# A nanobody against a YafQ family toxin

The target is a bacterial YafQ family toxin from a type II toxin-antitoxin system, and the binder is a 113-residue nanobody. Every structure and binding effect described here is predicted by computation, not measured.

Target sequence: MFEVKYTTRFKKDYKLLKKRGCDMNKLLDVIDVLREGRELPPQYKDHPLRGDYEGHRDCHIEPDWILIYYKNENTLVLSLTRTGTHSDVF

Starting nanobody: QVQLQESGGGLVQAGGSLRLSCAASGNTLDLIVMGWYRQAPGKEREFVAAISYSGRTKYADSVKGRFTISRDNAKNTVYLQMNSLKPEDTAVYYCASYQPRYWGQGTQVTVSS

Folding the sequences together gives this model.
Amino acid sequence: MFEVKYTTRFKKDYKLLKKRGCDMNKLLDVIDVLREGRELPPQYKDHPLRGDYEGHRDCHIEPDWILIYYKNENTLVLSLTRTGTHSDVF
Amino acid sequence: QVQLQESGGGLVQAGGSLRLSCAASGNTLDLIVMGWYRQAPGKEREFVAAISYSGRTKYADSVKGRFTISRDNAKNTVYLQMNSLKPEDTAVYYCASYQPRYWGQGTQVTVSS
């Protein structure tokens, strides 16, 4: 089981999506899977990132809604970095 | 910040049932995993049950098959259905969140023989 950390930017992203009326339950369900160390089902298209987010992963809450996160398997820390549309995040 | 308020405690005879409720308020990111602990007089606080936001549950061995934890995410409320109660279940029951840890004030459950 991973200890979850939220970056300051993630907290702002979360508030923005909630204000937009997004179904935040979908995001919370994915966080629960990741926190427990379970593999995301294939529809989430979980994959590693390169460049500015080297070491991070990207998964799709919905086709146009992504979650950028980092897992440290040695410390069991799950860091939630960004969430939102591609234009929100990139 | 999270606030947790328990209710539903009381006196019940052995073999009886009781349903505890925990009303939670605060940031939903702080309420993903919720649970119940209990503390009998002269003993350390012990784990009873936990439930994740998606509904996955965990129970202490001493309560498996008798207690059921559930949650209503729309109401931010967690429940503990306690069946087949025994005198050894007598304790103050505390609602708790995990990561970060918050505690409710507790509700007394007393099971008489």

Numbering runs sequentially along each chain rather than following an antibody scheme. The starting design rests mainly on the target's helices. In CDR1, Thr28 hydrogen-bonds to target Tyr14, while Leu29 nestles against target Tyr6, Phe10 and Tyr14 and makes a backbone hydrogen bond to Tyr6, a strand residue. Binder Ile32 lies against target Leu28, and binder Val33 against target Arg35.

In CDR2, Ser52 and Ser54 both hydrogen-bond to target Asp32. Binder Tyr53 touches target Asn25 and Leu28, hydrogen-bonding to the former, and binder Arg56 forms a salt bridge with target Glu36, close to the like charge of target Arg38. CDR3 adds Gln99 against target Glu3. Each trial changes the running best, beginning with this design.

Trial 1. T28V and I32V, both in CDR1, leave predicted binding about the same. Without a hydroxyl, binder Val28 trades the hydrogen bond to target Tyr14 for packing, while the shorter Val32 only grazes target Leu28 and its neighbours. The pair is tolerated but not kept.

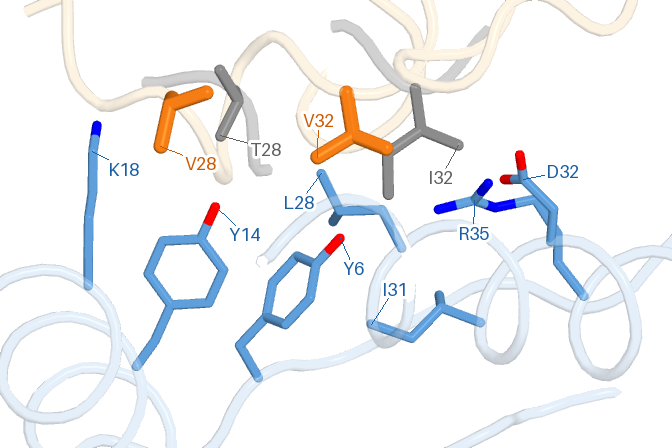
T28V and I32V near target Tyr14 and Leu28, with old side chains gray, new ones orange and target residues blue. In every panel, a dashed line is a polar contact in that particular model; the text counts only contacts that most of the models share.

Trial 2. Y98M in CDR3 makes no real difference to predicted binding. Neither side chain holds a steady target contact. Elsewhere, binder Ser54 gains packing on target Asp32, while binder Ser52 loses its hydrogen bond there and binder Gln99 leaves target Glu3. The starting design stays.

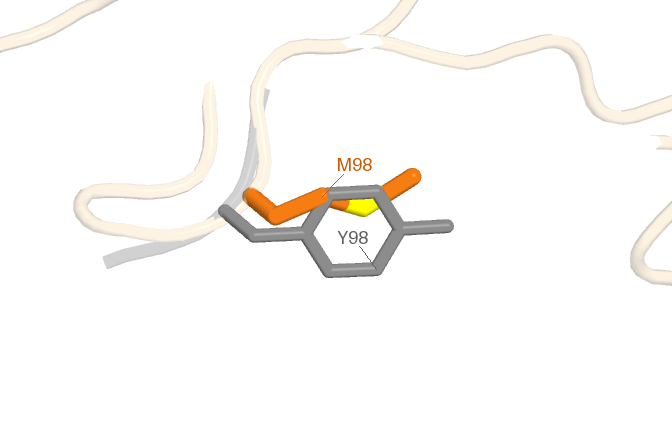
Y98M, with no target residue close enough to draw.

Trial 3. V33D in CDR1 and S54K in CDR2 bring a predicted loss. The variant has no reliable pose, so only the old contacts offer clues. Aspartate puts a charge where binder Val33 lay against target Arg35, and lysine, despite its complementary charge, may be too long to replace the serine's hydrogen bond to target Asp32.

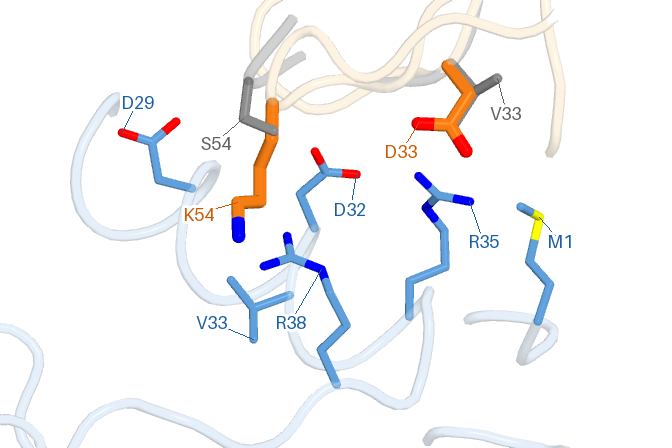
V33D and S54K laid onto the earlier pose, near target Asp32 and Arg35.

Trial 4. With Y53F and S54D in CDR2, the outcome is a predicted loss. How the variant sits is uncertain. Phenylalanine lacks the hydroxyl with which binder Tyr53 can bond to target Asn25, and aspartate would bring a negative charge up to target Asp32. Either could be responsible.

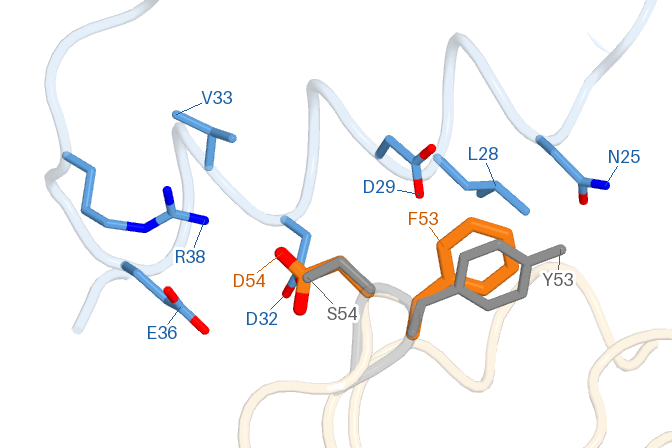
Y53F and S54D laid onto the earlier pose, near target Asn25, Leu28 and Asp32.

Trial 5. V33L in CDR1 is neutral for predicted binding. Binder Val33 rests against target Arg35, whereas leucine only brushes that residue and target Met1. The extra carbon seems to buy no better fit, so valine stays.

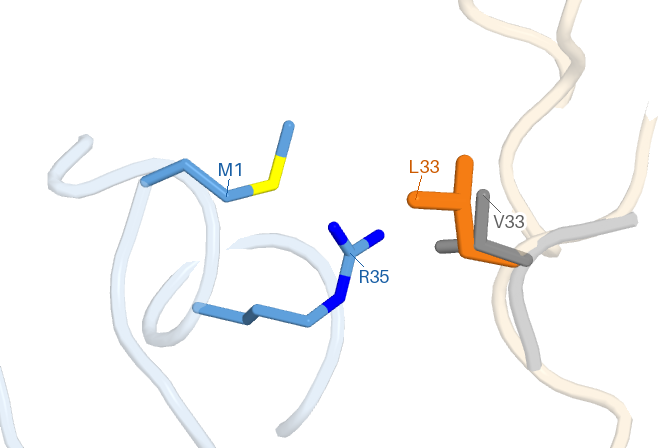
V33L beside target Met1 and Arg35.

Trial 6. Y98M and P100G, both in CDR3, give a predicted gain. Binder Met98 merely skims target Val4, and position 100 has no steady contact before or after. However, binder Arg101 gains a salt bridge to target Glu3 and a hydrogen bond to the backbone of target Val4, and binder Asp30 settles against target Tyr6. Binder Tyr53 loses its packing on target Asn25, as Gln99 does on target Glu3. Since Y98M alone was neutral, swapping rigid proline for flexible glycine may let the loop rearrange, perhaps with methionine's help. Both changes enter the running best.

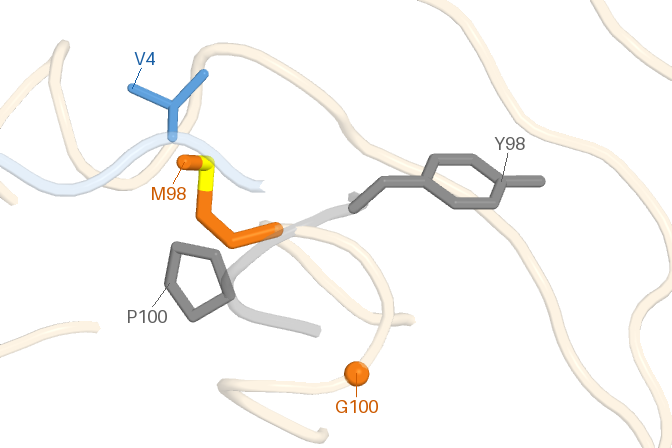
Y98M and P100G, with target Val4.

Trial 7. L29D in CDR1 and S52F in CDR2 cause a large predicted loss. No dependable pose emerges. Aspartate would put a charge among target Tyr6, Phe10 and Tyr14, where leucine offers a suitably greasy surface. Phenylalanine would replace binder Ser52's hydrogen bond to target Asp32 with a bulky ring.

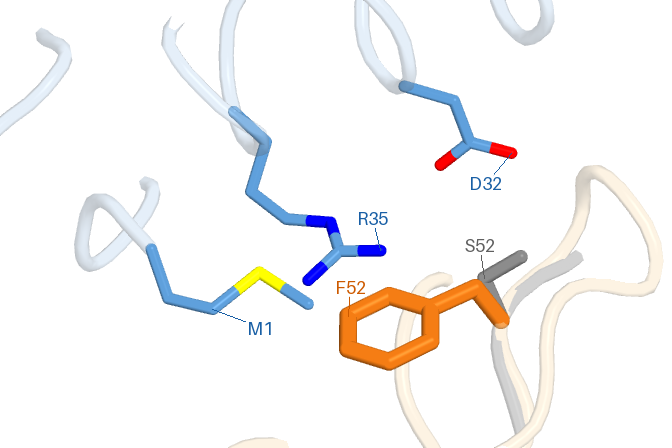
S52F laid onto the earlier pose, near target Asp32 and Arg35.

Trial 8. T57P in CDR2 comes with M98Y in CDR3, and the predicted loss is large. The variant cannot be placed with confidence, and the old contacts explain little: binder Thr57 has no steady partner and Met98 hardly reaches target Val4. Proline may distort the backbone, or the restored tyrosine may undo the CDR3 rearrangement.

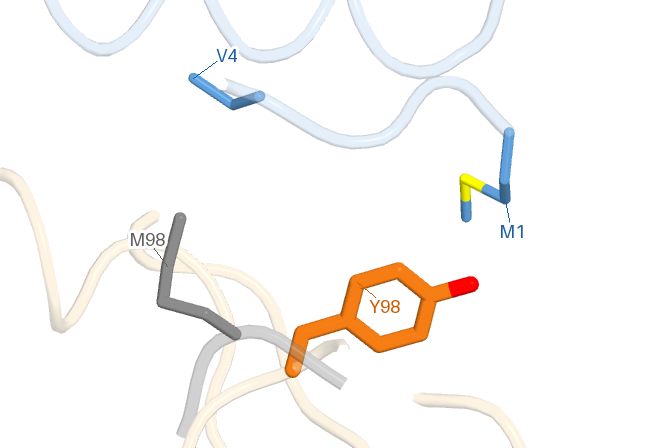
M98Y laid onto the earlier pose, near target Met1 and Val4.

Trial 9. V33K in CDR1 and S52H in CDR2 produce a steep predicted loss. With no trustworthy pose, the reasons are inferred. Lysine would set a positive charge beside target Arg35, where valine lay, and histidine may be too large for the serine's place at target Asp32.

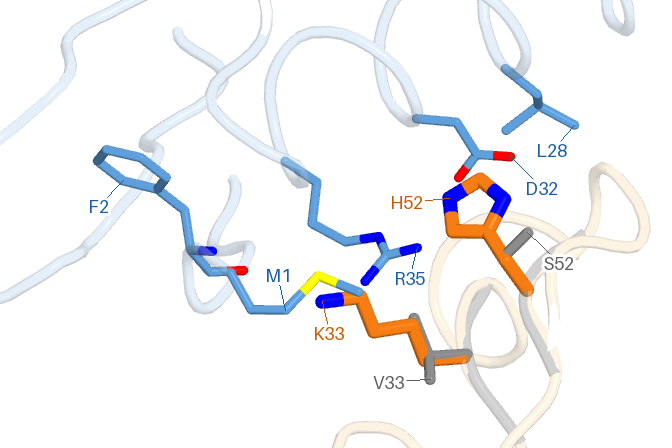
V33K and S52H laid onto the earlier pose, near target Asp32 and Arg35.

Trial 10. A large predicted loss follows L29V in CDR1 and R101H in CDR3. The pose is unresolved. Valine is hydrophobic but may not reach across target Tyr6, Phe10 and Tyr14 as leucine does. Histidine, shorter than arginine and mostly uncharged, is unlikely to keep the salt bridge to target Glu3.

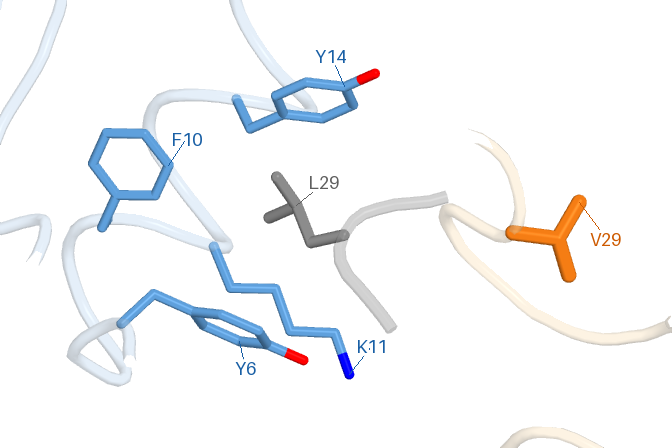
L29V laid onto the earlier pose, near target Tyr6, Phe10 and Tyr14.

Trial 11. Y53N and S54K in CDR2 lead to a heavy predicted loss. No convincing pose is found. Asparagine offers less surface than binder Tyr53 to target Leu28, and lysine removes the serine that hydrogen-bonds to target Asp32. Both S54K variants have lost ground, though neither isolates that change.

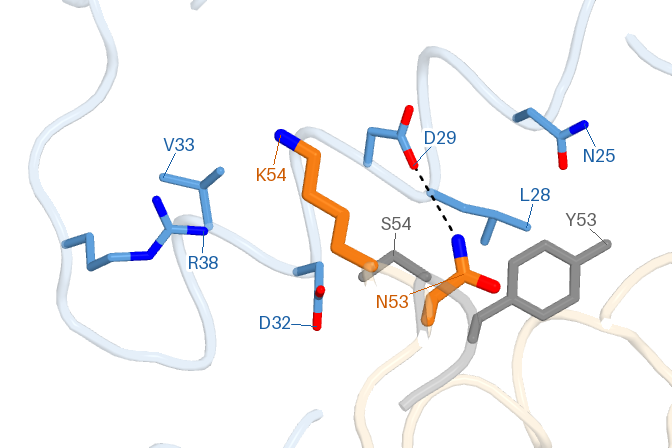
Y53N and S54K near target Leu28 and Asp32.

Trial 12. D30Y in CDR1 and Y53H in CDR2 yield a predicted gain. Binder Tyr30 still lies against target Tyr6, though without the aspartate's hydrogen bond. Binder His53 keeps the tyrosine's contact with target Leu28, adds packing on target Asn25, hydrogen-bonds to target Asn25 and Asp29, and makes a backbone hydrogen bond to target Asp32. A compact ring with two nitrogens seems well suited to this partly polar stretch of helix.
Binder Thr28 and Leu29 also regain their hydrogen bonds to target Tyr14 and Tyr6, and binder Ile32 reaches target Ile31, while binder Arg101 loses its bonds to target Glu3 and Val4. The credit cannot be divided, and both changes are carried forward.

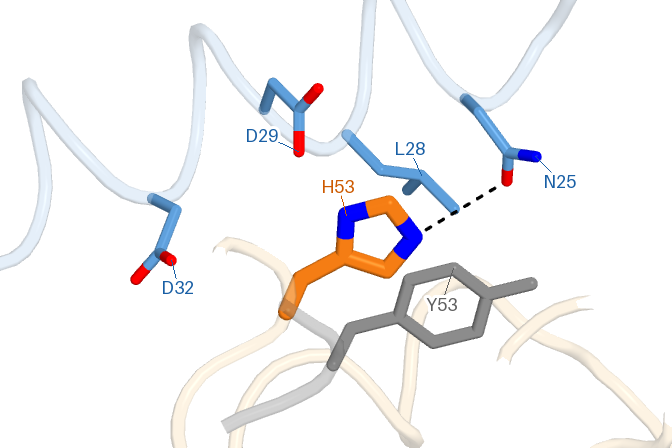
Y53H among target Asn25, Leu28, Asp29 and Asp32.

Trial 13. S52R in CDR2 and Q99Y in CDR3 result in a large predicted loss. The variant finds no settled pose. Binder Gln99 has no steady contact to give up, whereas Ser52 hydrogen-bonds to target Asp32. Arginine suits that charge but may not fit the space, and a cost from tyrosine cannot be excluded.

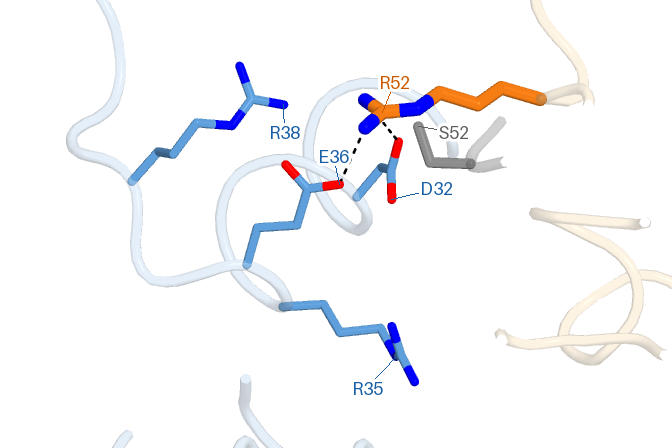
S52R near target Asp32, Arg35 and Glu36.

Trial 14. On its own, S52G in CDR2 delivers a predicted gain. Glycine gives up the hydrogen bond to target Asp32 and makes only faint contact with it and target Arg35. Its neighbours pick up contacts: binder Ser54 presses against target Asp32 and hydrogen-bonds to target Arg38, and binder Arg56 packs against target Glu36. Removing the side chain probably lets the loop sit closer to the helix. Gly52 joins the running best.

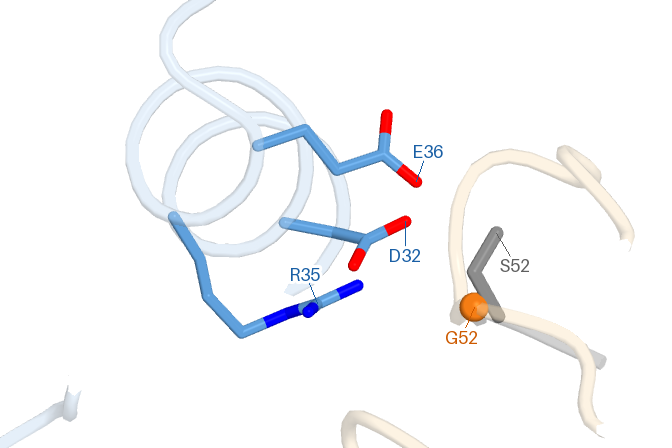
S52G near target Asp32, Arg35 and Glu36.

Trial 15. G52N in CDR2 brings a sharp predicted loss. Asparagine both hydrogen-bonds to target Asp32 and lies against it. But binder His53 and Ser54 lose their backbone hydrogen bonds to that residue, and His53 loses its packing there too. The new side chain appears to displace contacts worth more than its own.

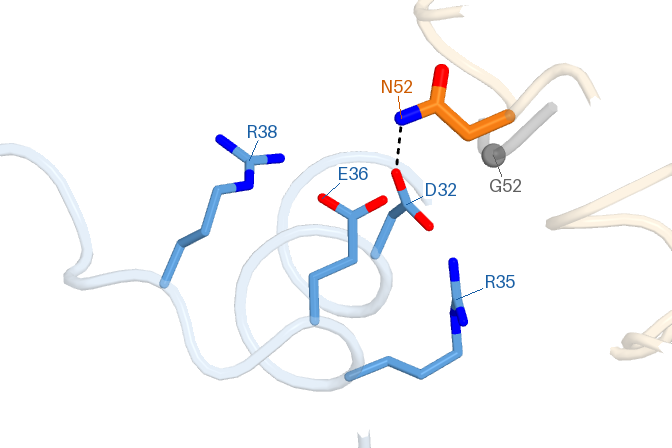
G52N near target Asp32, Arg35, Glu36 and Arg38.

Trial 16. For T28K and L29V in CDR1, the predicted loss is large. There is no credible pose to inspect. Lysine removes the threonine that hydrogen-bonds to target Tyr14 and may be repelled by target Lys18. Valine may again underfill the aromatic patch, although L29V is never tested alone.

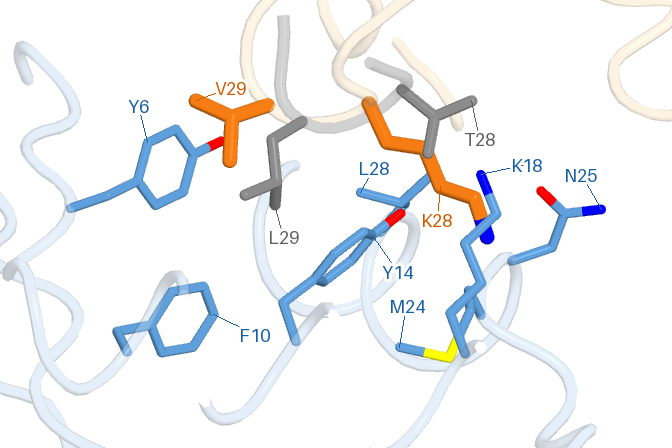
T28K and L29V laid onto the earlier pose, near target Tyr6, Phe10, Tyr14 and Lys18.

Trial 17. L29G and I32E in CDR1 end in a large predicted loss. The binder's placement is unclear. Glycine removes the side chain that covers target Tyr6, Phe10 and Tyr14. Glutamate would put a negative charge where binder Ile32 meets target Leu28, Ile31 and the already negative Asp32.

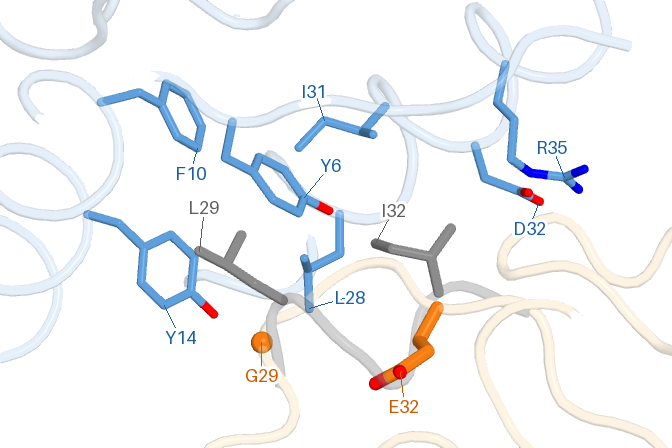
L29G and I32E laid onto the earlier pose, near target Tyr6, Phe10, Leu28 and Ile31.

Trial 18. G52R in CDR2 causes a major predicted loss. Arginine packs against target Asp32 and Glu36 and forms salt bridges with both. Yet binder His53 loses its backbone hydrogen bond and packing at target Asp32, and binder Val33 comes off target Arg35. As with asparagine, attractive new contacts seem to cost the fit around them.

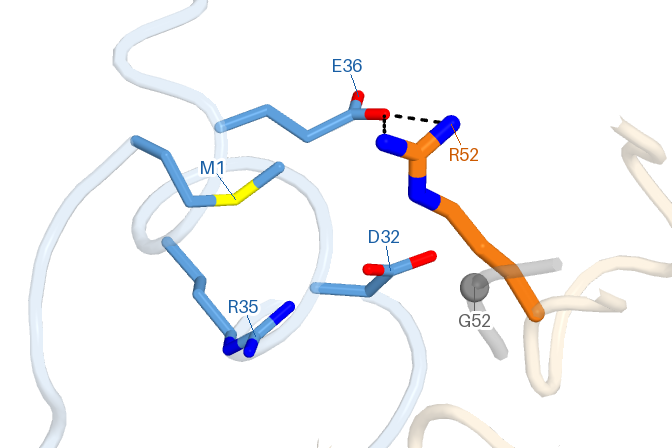
G52R near target Asp32, Arg35 and Glu36.

The best design overall comes from trial 14 and carries D30Y, S52G, Y53H, Y98M and P100G. It shows a large predicted gain over the start, and its modelled interface is confident.

Final nanobody: QVQLQESGGGLVQAGGSLRLSCAASGNTLYLIVMGWYRQAPGKEREFVAAIGHSGRTKYADSVKGRFTISRDNAKNTVYLQMNSLKPEDTAVYYCASMQGRYWGQGTQVTVSS

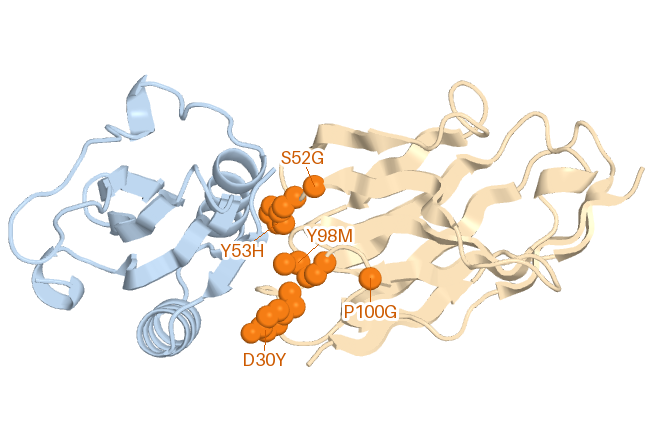
The final complex, with the target pale blue, the binder pale orange and side chains that differ from the start as orange spheres.

What does this target want from a binder? The predictions favor hydrophobic coverage from CDR1: Leu29 across target Tyr6, Phe10 and Tyr14, Ile32 against target Leu28 and Ile31, and Val33 against target Arg35. Binder Thr28 adds a hydrogen bond to target Tyr14, and binder Tyr30 leans on target Tyr6. Conservative swaps at binder positions 28, 32 and 33 are tolerated. Every variant that shrinks Leu29 or puts a charge at 28, 29, 32 or 33 does worse, though always with a second change present.

In CDR2, the predictions favor a close fit around target Asp32: glycine at 52, a polar ring such as histidine at 53 to reach target Asn25 and Asp29, and a small hydrogen-bonding serine at 54. Binder Arg56 rests against target Glu36 and Arg38. CDR3 favors Met98 with Gly100, although it ends with no steady target contact. Charged replacements at binder position 54 look unpromising, and the clearest thing to avoid is bulk at 52, where even new salt bridges come with a large predicted loss.